The target is a heavy metal-associated domain-containing protein from Ferrovibrio, or possibly one domain of it, with the sequence MYVLSIEGMTCEACKRAISTAIGLAAPGIPFEVDLARNQVRFNALPTTAQATVRNAIRDAGYGILETGSR

The starting binder is a nanobody (VHH) of 121 residues, with the sequence QVQLVESGGGLVQAGGSLRLSCAASGYTSSFEGNGWFRQAPGKEREGVAAMDSDGSIKLYADSVKGRFTISRDKGKNTVYLQMDSLKPEDTATYYCAAMLDSDSWWLELQWGQGTQVTVSS

Co-folded model of the target and the binder:
Amino acid sequence: MYVLSIEGMTCEACKRAISTAIGLAAPGIPFEVDLARNQVRFNALPTTAQATVRNAIRDAGYGILETGSR
Amino acid sequence: QVQLVESGGGLVQAGGSLRLSCAASGYTSSFEGNGWFRQAPGKEREGVAAMDSDGSIKLYADSVKGRFTISRDKGKNTVYLQMDSLKPEDTATYYCAAMLDSDSWWLELQWGQGTQVTVSS
Repeated sequence: MYVLSIEGMTCEACKRAISTAIGLAAPGIPFEVDLARNQVRFNALPTTAQATVRNAIRDAGYGILETGSR
Repeated sequence: QVQLVESGGGLVQAGGSLRLSCAASGYTSSFEGNGWFRQAPGKEREGVAAMDSDGSIKLYADSVKGRFTISRDKGKNTVYLQMDSLKPEDTATYYCAAMLDSDSWWLELQWGQGTQVTVSS
């Protein structure tokens, strides 16, 4: 399981933007966007796709928390 | 089950335009959006354009920004990709996709069969 904690994901429009960005960047890789936990979760994310997904989220305007700080 | 059928591909000279269409049947409210993807021979499939379910969010690959436009006609369940100022580098098979429910770990894109776009120099 690969889990990204997202900074700034506060609304449904944010969830849609993140979902759209990931779908564009990493087609065919299943994921879940959890607004309540501020997380994007992948059952399996190939190492070759991890940077692509993270960059897509950042390019959509959202931060990723790397160290577990809240 | 959703079926997606692309059309509108063809051979065009560099600088030309094409408009791709994607007809969806069996569309449901569980779709989170629509996208266009392409794959050139010997390359990985890459995202070209995507939009959310109400069309308020549109994203494009850097290589096509300002030249391609994604749009939708909800009355016809049809998604379009207007491609202007085409370059030989845009030569690829273009696929449309529907993004399924994003609340699930098993979200999958539904794919069409593809339509060929060939841009000659």

The site on the target comprises a helical face (A13, R16, A17, S19, T20, A21, G23 and L24), a loop (P27 to P30) and the strand that follows (F31 to V33). Numbering is sequential along each chain and follows no antibody scheme. All structures and outcomes described here are computed, and none is measured.

At the outset, the binder's CDR2 covers the helix: D52 and D54 form salt bridges with target R16, I57 lies against R16 and A17, L59 against T20 and A21, and A50 against L24. Framework F37 meets target L24 and P27, framework W111 and CDR3 L109 also rest on P27, and CDR3 L107 reaches F31. Each step applies substitutions to the parent, the best design so far, and is judged against it.

If the binder undergoes the first substitution, A50Q, its complex with the target is predicted to form less readily. In the parent, the methyl group of this CDR2 alanine sits against target L24, which binder F37 also contacts. The glutamine variant yields no reliable bound arrangement, so its contacts cannot be read. A longer, polar side chain may be hard to accommodate in this close, nonpolar spot.

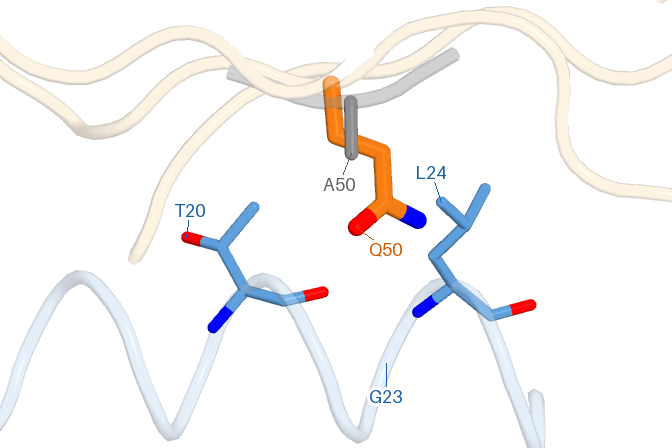
A50Q beside target T20, G23 and L24, with the old side chain in gray, the new one in orange and target residues in blue. In every panel, a dashed line is a polar contact in that particular model; the discussion ignores those that don't recur across predictions.

With E108M, the binder may well bind the target just as before, by prediction. The CDR3 glutamate only grazes target P30, and the methionine only grazes G23. Nearby, binder W105 gains a contact with target F31, while L107 loses F31 and L109 loses P27. The loop appears to trade contacts without net benefit, and the parent is retained.

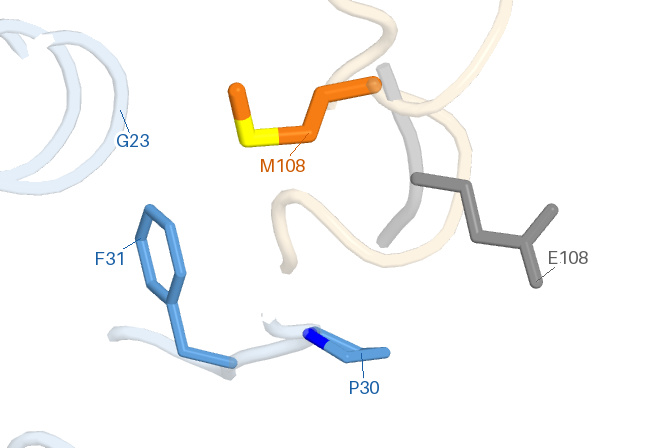
E108M with target G23, P30 and F31.

There is reason to expect that A50L makes binding weaker. As with glutamine, the alanine's contact with target L24 gives way to a model in which the binder cannot be placed with confidence. Leucine is nonpolar and would ordinarily suit a leucine partner, so the two results together point to size as the likely constraint. A50 stays.

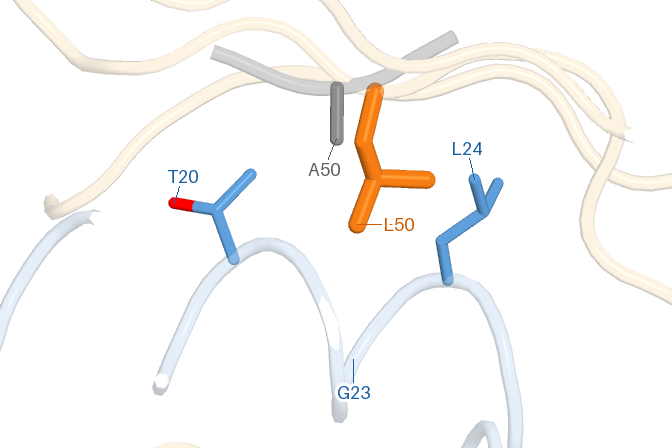
A50L with target T20, G23 and L24.

For the CDR3 pair M99L/S102D, the computed verdict is a loss. In the parent, M99 brushes target S19 and G23, and S102 has no persistent partner. The variant, which introduces a branched side chain and a negative charge, settles into no dependable complex. Such sparse starting contacts do not explain the loss, and neither substitution can be singled out.

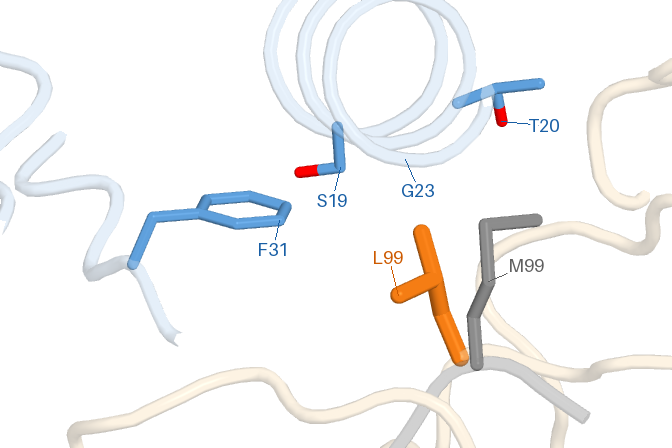
M99L with target S19, T20, G23 and F31.

Following L59D, the complex is predicted to be less stable. The CDR2 leucine covers target T20 and A21, whose methyl groups offer a small hydrophobic patch on the helix. With aspartate, no convincing binding mode emerges. The probable cost is twofold: nonpolar contact is removed, and a carboxylate is placed where it would shed water without a compensating charge. The parent keeps L59.

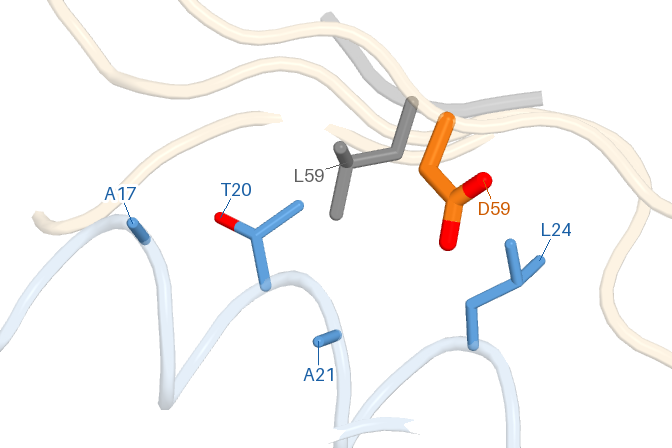
L59D with target A17, T20, A21 and L24.

With W105G, predicted binding improves. Despite its bulk, this CDR3 tryptophan makes only glancing contact with target F31 and E32, and the glycine keeps just a marginal contact with E32. No new interaction accounts for the gain. One possibility is that removing a large, poorly engaged ring lets the loop settle more comfortably along the target strand. This variant becomes the parent.

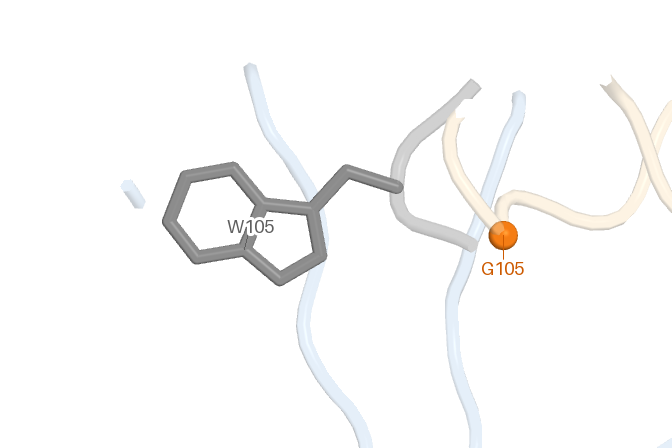
W105G, with the old binder laid onto the new pose and no target residue near enough to be drawn.

If the binder undergoes D54S/G105K, the complex is expected to form about as readily. In CDR2, the salt bridge from D54 to target R16 dwindles to a faint contact from serine. In CDR3, the lysine lies against target E32, which glycine scarcely reached, although it forms no salt bridge. The two effects could cancel, or both could be small. Neither substitution is carried forward.

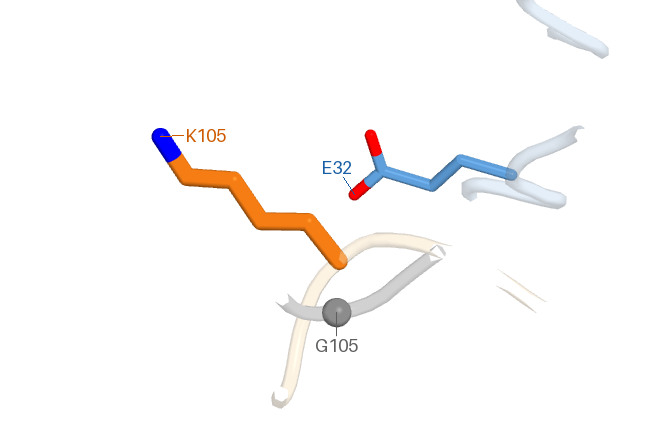
G105K with target E32.

With D54Y alone, the modelled binder holds the target much as before. The salt bridge to target R16 is replaced by tyrosine resting against that arginine, a common pairing of an aromatic ring with a long, cationic side chain. A negative charge at binder position 54 thus seems dispensable, at least when another contact takes its place. The parent is unchanged.

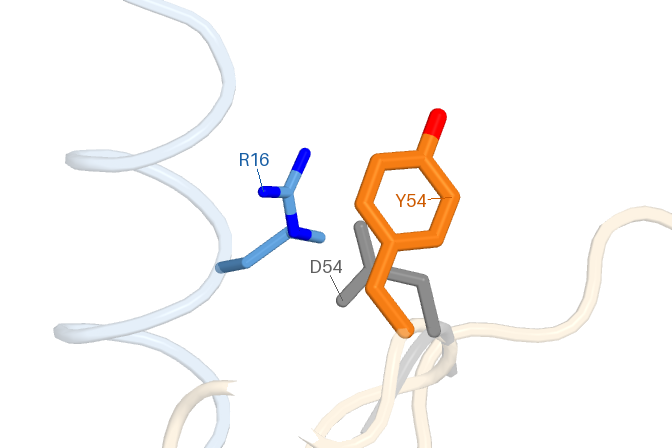
D54Y with target R16.

There is reason to expect that L109W makes binding much stronger. The CDR3 leucine rests on target P27, whereas the tryptophan lies over G23 and forms a hydrogen bond to its backbone. Because glycine has no side chain, it leaves an open patch near the end of the helix. An indole can both cover such a patch and donate a hydrogen bond, which leucine cannot, and this combination plausibly explains the large gain. W109 enters the parent.

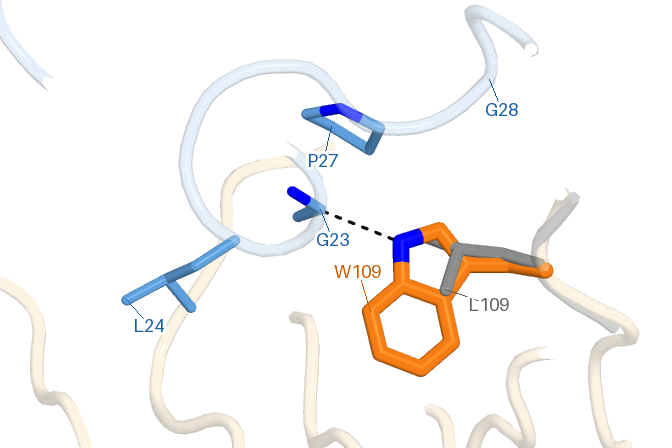
L109W with target G23, L24, P27 and G28.

For D101S/W106I, both in CDR3, the computed verdict is a gain. Binder position 101 has no lasting contact with the target as either aspartate or serine. W106 spreads across target M1, F31, E32, R41, F42 and N43, while the isoleucine confines itself to P30 and E32. A smaller footprint therefore accompanies a better prediction. A compact side chain may fit the edge of the strand with less strain, or the loss of a charge may favor the loop's bound shape, but the two substitutions are not tested apart. Both are carried forward.

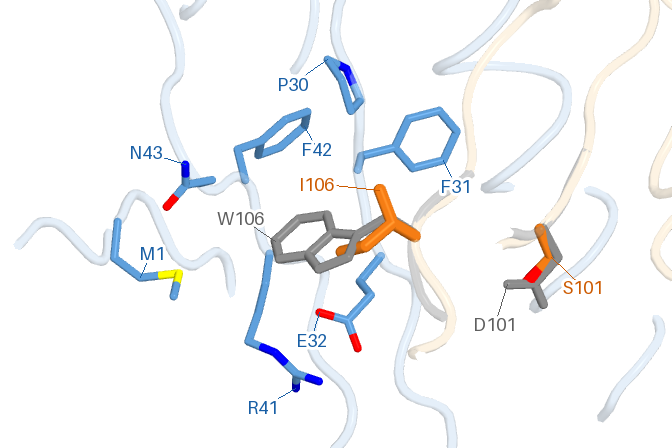
W106I and D101S with target M1, P30, F31, E32, R41, F42 and N43.

Following M99L/I106V, the modelled complex is about equally stable. In the present parent, binder M99 lies against target F31, and leucine does the same. Valine likewise preserves the contacts of I106 with target P30 and E32. These conservative exchanges keep nonpolar surface in the same places, and they suggest that the earlier loss with M99L/S102D reflects no general intolerance of leucine at 99. The parent stands.

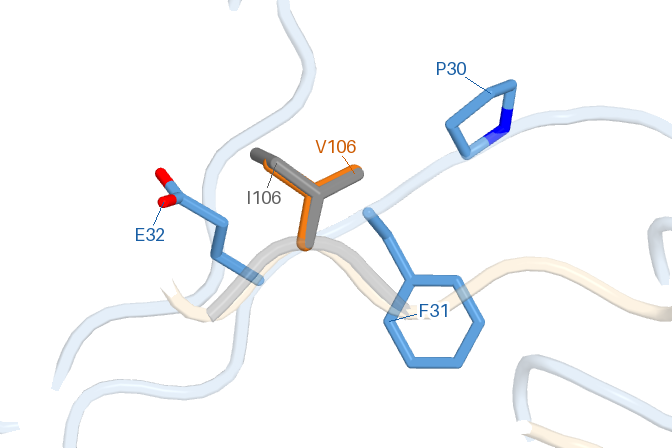
I106V with target P30, F31 and E32.

With D52S/L107V, predicted binding suffers severely. Binder D52 both lies against target R16 and forms a salt bridge with it, while the serine merely skims T20. At 107, valine retains the side-chain contact and the backbone-to-backbone hydrogen bond that the parent's leucine now makes with target F31. Elsewhere, binder F37 loses L24, I57 loses R16 and I106 loses P30, although M99 gains S19. The lost salt bridge is the most visible candidate for this widespread loosening, but the shorter side chain at 107 may also contribute. The pair is discarded.

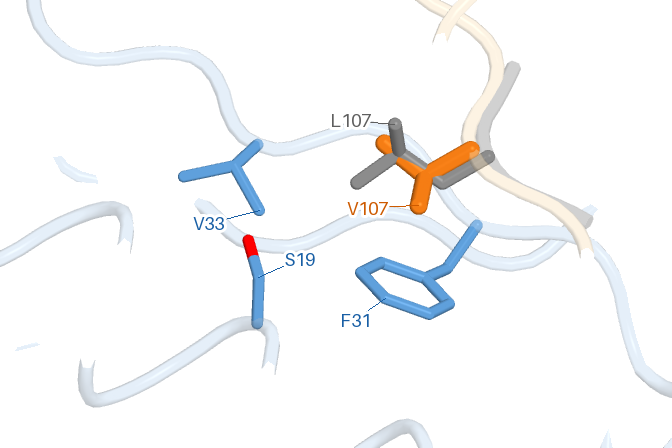
L107V with target S19, F31 and V33.

If the binder undergoes S30G/S102D, the complex should form about as readily, according to the model. Neither position 30 in CDR1 nor position 102 in CDR3 engages the target consistently, before or after. Binder I106 loses its contact with target E32 at no evident cost. Each half of M99L/S102D has now been tolerated in another pairing, so that early loss may depend on the combination or on the earlier parent. Nothing is carried forward.

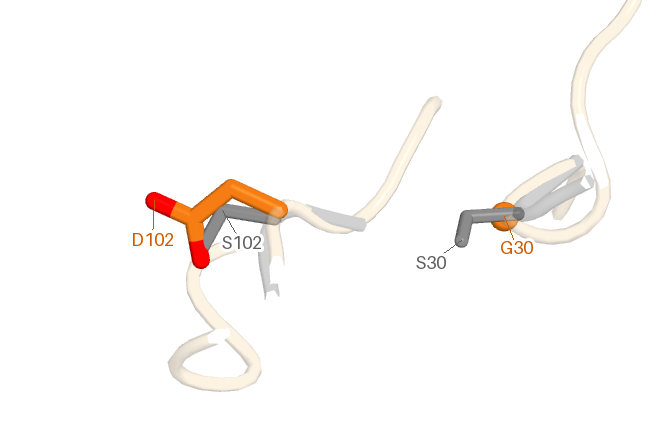
S30G and S102D, with no target residue near enough to be drawn.

With D52T, the binder is predicted to hold the target far less avidly. Threonine still lies against target R16 but cannot form the aspartate's salt bridge. Binder D54 loses its own salt bridge to R16 as well, and I57 loses both R16 and T20. This single substitution isolates position 52, and it suggests that the carboxylate holds the arginine where the rest of CDR2 can engage it. The same reading fits the earlier serine variant. D52 is kept.

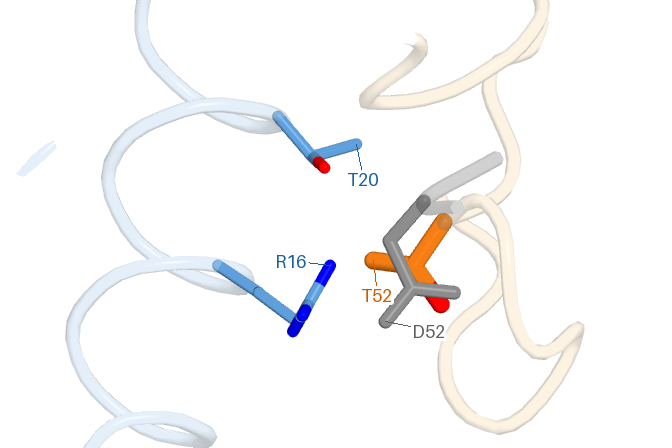
D52T with target R16 and T20.

There is reason to expect that S53D makes binding neither stronger nor weaker. The CDR2 serine is only just within reach of target R16, and the aspartate forms a salt bridge with it. That arginine is already paired with binder D52 and D54, so a further carboxylate may repay little more than the cost of desolvation and of crowding like charges. The parent is retained.

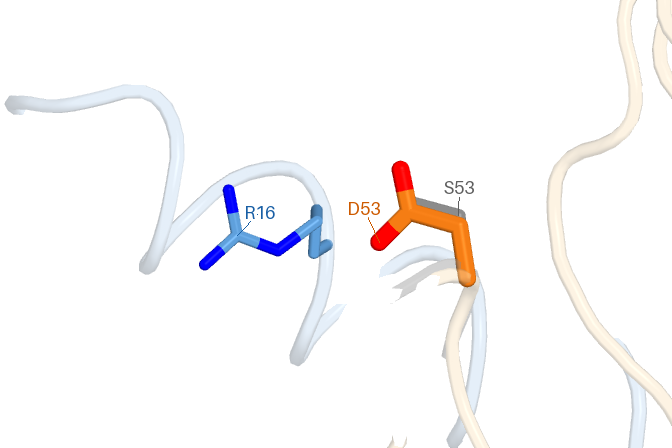
S53D with target R16.

For S56R, the computed verdict is neutral. This CDR2 serine has a tenuous contact with target R16, and the arginine has no regular partner on the target. Repulsion between the two positive charges might be anticipated, but the long side chain can presumably turn toward solvent. The substitution is not adopted.

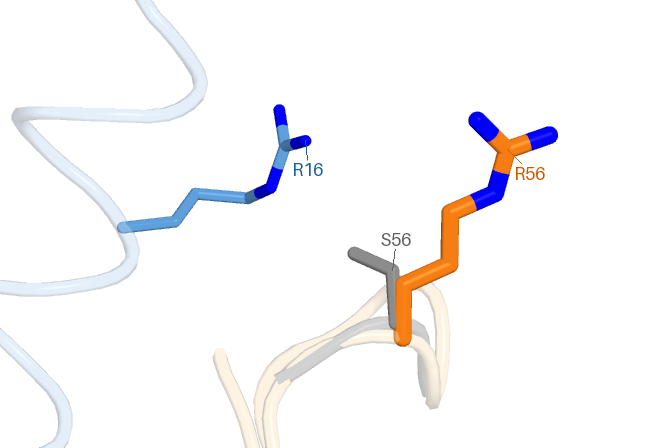
S56R with target R16.

Following S56F/L107A, the complex is predicted to be far less stable. Phenylalanine at binder position 56 gives up the serine's slight contact with target R16 and finds no other. Alanine at 107 still touches target F31 and keeps the backbone hydrogen bond to it, so the pattern of contacts alone does not explain the loss. Since position 56 tolerates arginine, and both variants that shorten L107 fare much worse, reduced hydrophobic bulk against F31 is a reasonable suspect. An exposed phenylalanine could carry its own penalty, however, and L107 is never changed alone. The parent stands.

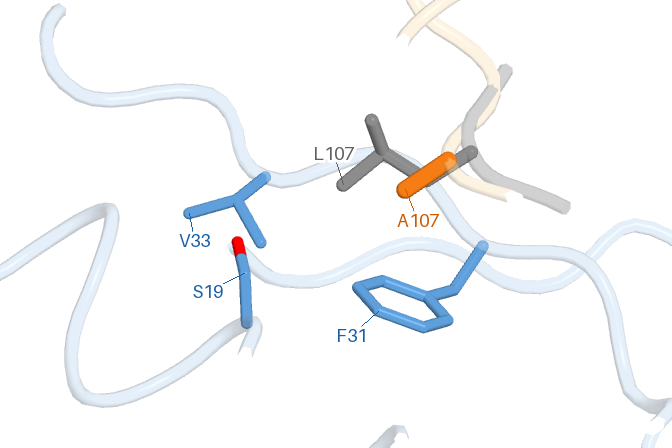
L107A with target S19, F31 and V33.

With D54N, predicted binding is essentially unaffected. Asparagine keeps the shape of aspartate without its charge, and the salt bridge to target R16 shrinks to a fringe contact. Together with the serine and tyrosine variants, this indicates that the bridge from binder position 54 contributes little, in sharp contrast to the one from D52. The parent is unchanged.

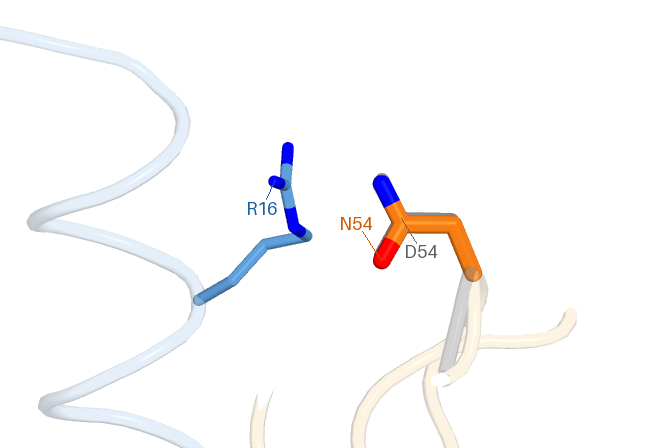
D54N with target R16.

If the binder undergoes K58I/E108R, the complex is expected to form as readily as the parent's. Position 58 in CDR2 stays clear of steady contact with the target. At 108 in CDR3, arginine rests on target P30 as glutamate now does, suggesting that this contact relies on the aliphatic part of the side chain more than on its charge. Binder I57 loses R16 and I106 loses P30 without a clear penalty. Neither substitution is kept.

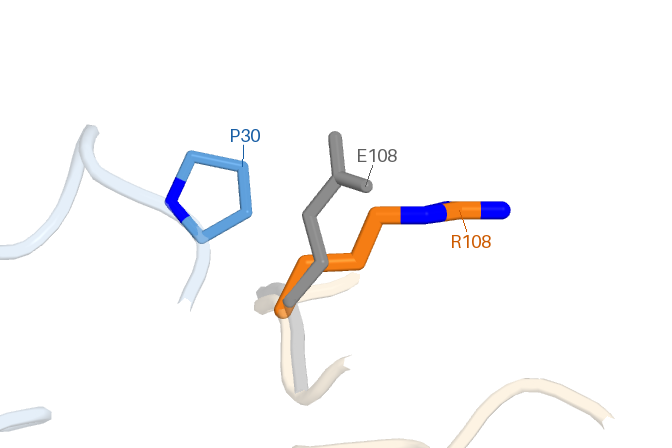
E108R with target P30.

The best design overall carries D101S/W105G/W106I/L109W, all in CDR3. It is predicted to bind far better than the starting nanobody, through a confidently modelled interface, and its sequence is QVQLVESGGGLVQAGGSLRLSCAASGYTSSFEGNGWFRQAPGKEREGVAAMDSDGSIKLYADSVKGRFTISRDKGKNTVYLQMDSLKPEDTATYYCAAMLSSDSGILEWQWGQGTQVTVSS

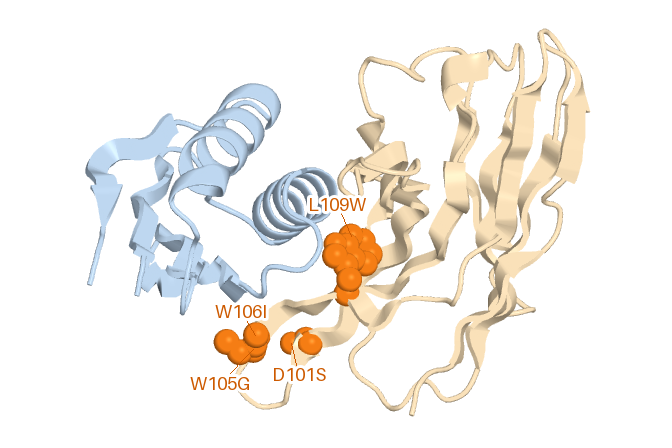
The whole final complex, with the target in pale blue, the binder in pale orange and the side chains that differ from the start as orange spheres.

Along the target helix, the predictions favor an aspartate at binder position 52 to anchor R16, a small residue at 50 against L24, and nonpolar side chains at 57 and 59 over A17, T20 and A21. Near the end of the helix they favor tryptophan at 109, which covers target G23 and hydrogen bonds to its backbone, while framework F37 and W111 maintain the contacts around L24 and P27. Along the target's loop and strand they favor methionine or leucine at 99 against F31, probably a compact aliphatic residue at 106 against P30 and E32, and, with less certainty about its side chain, leucine at 107, where the backbone also pairs with F31.

The predictions argue against enlarging binder A50, placing an acid at 59, neutralizing D52 or retaining tryptophan at 105, and they counsel caution in shortening L107. Binder positions 53, 54 and 108 accept the changes in charge tried here, and additional salt bridges to target R16 bring no computed advantage once D52 is in place.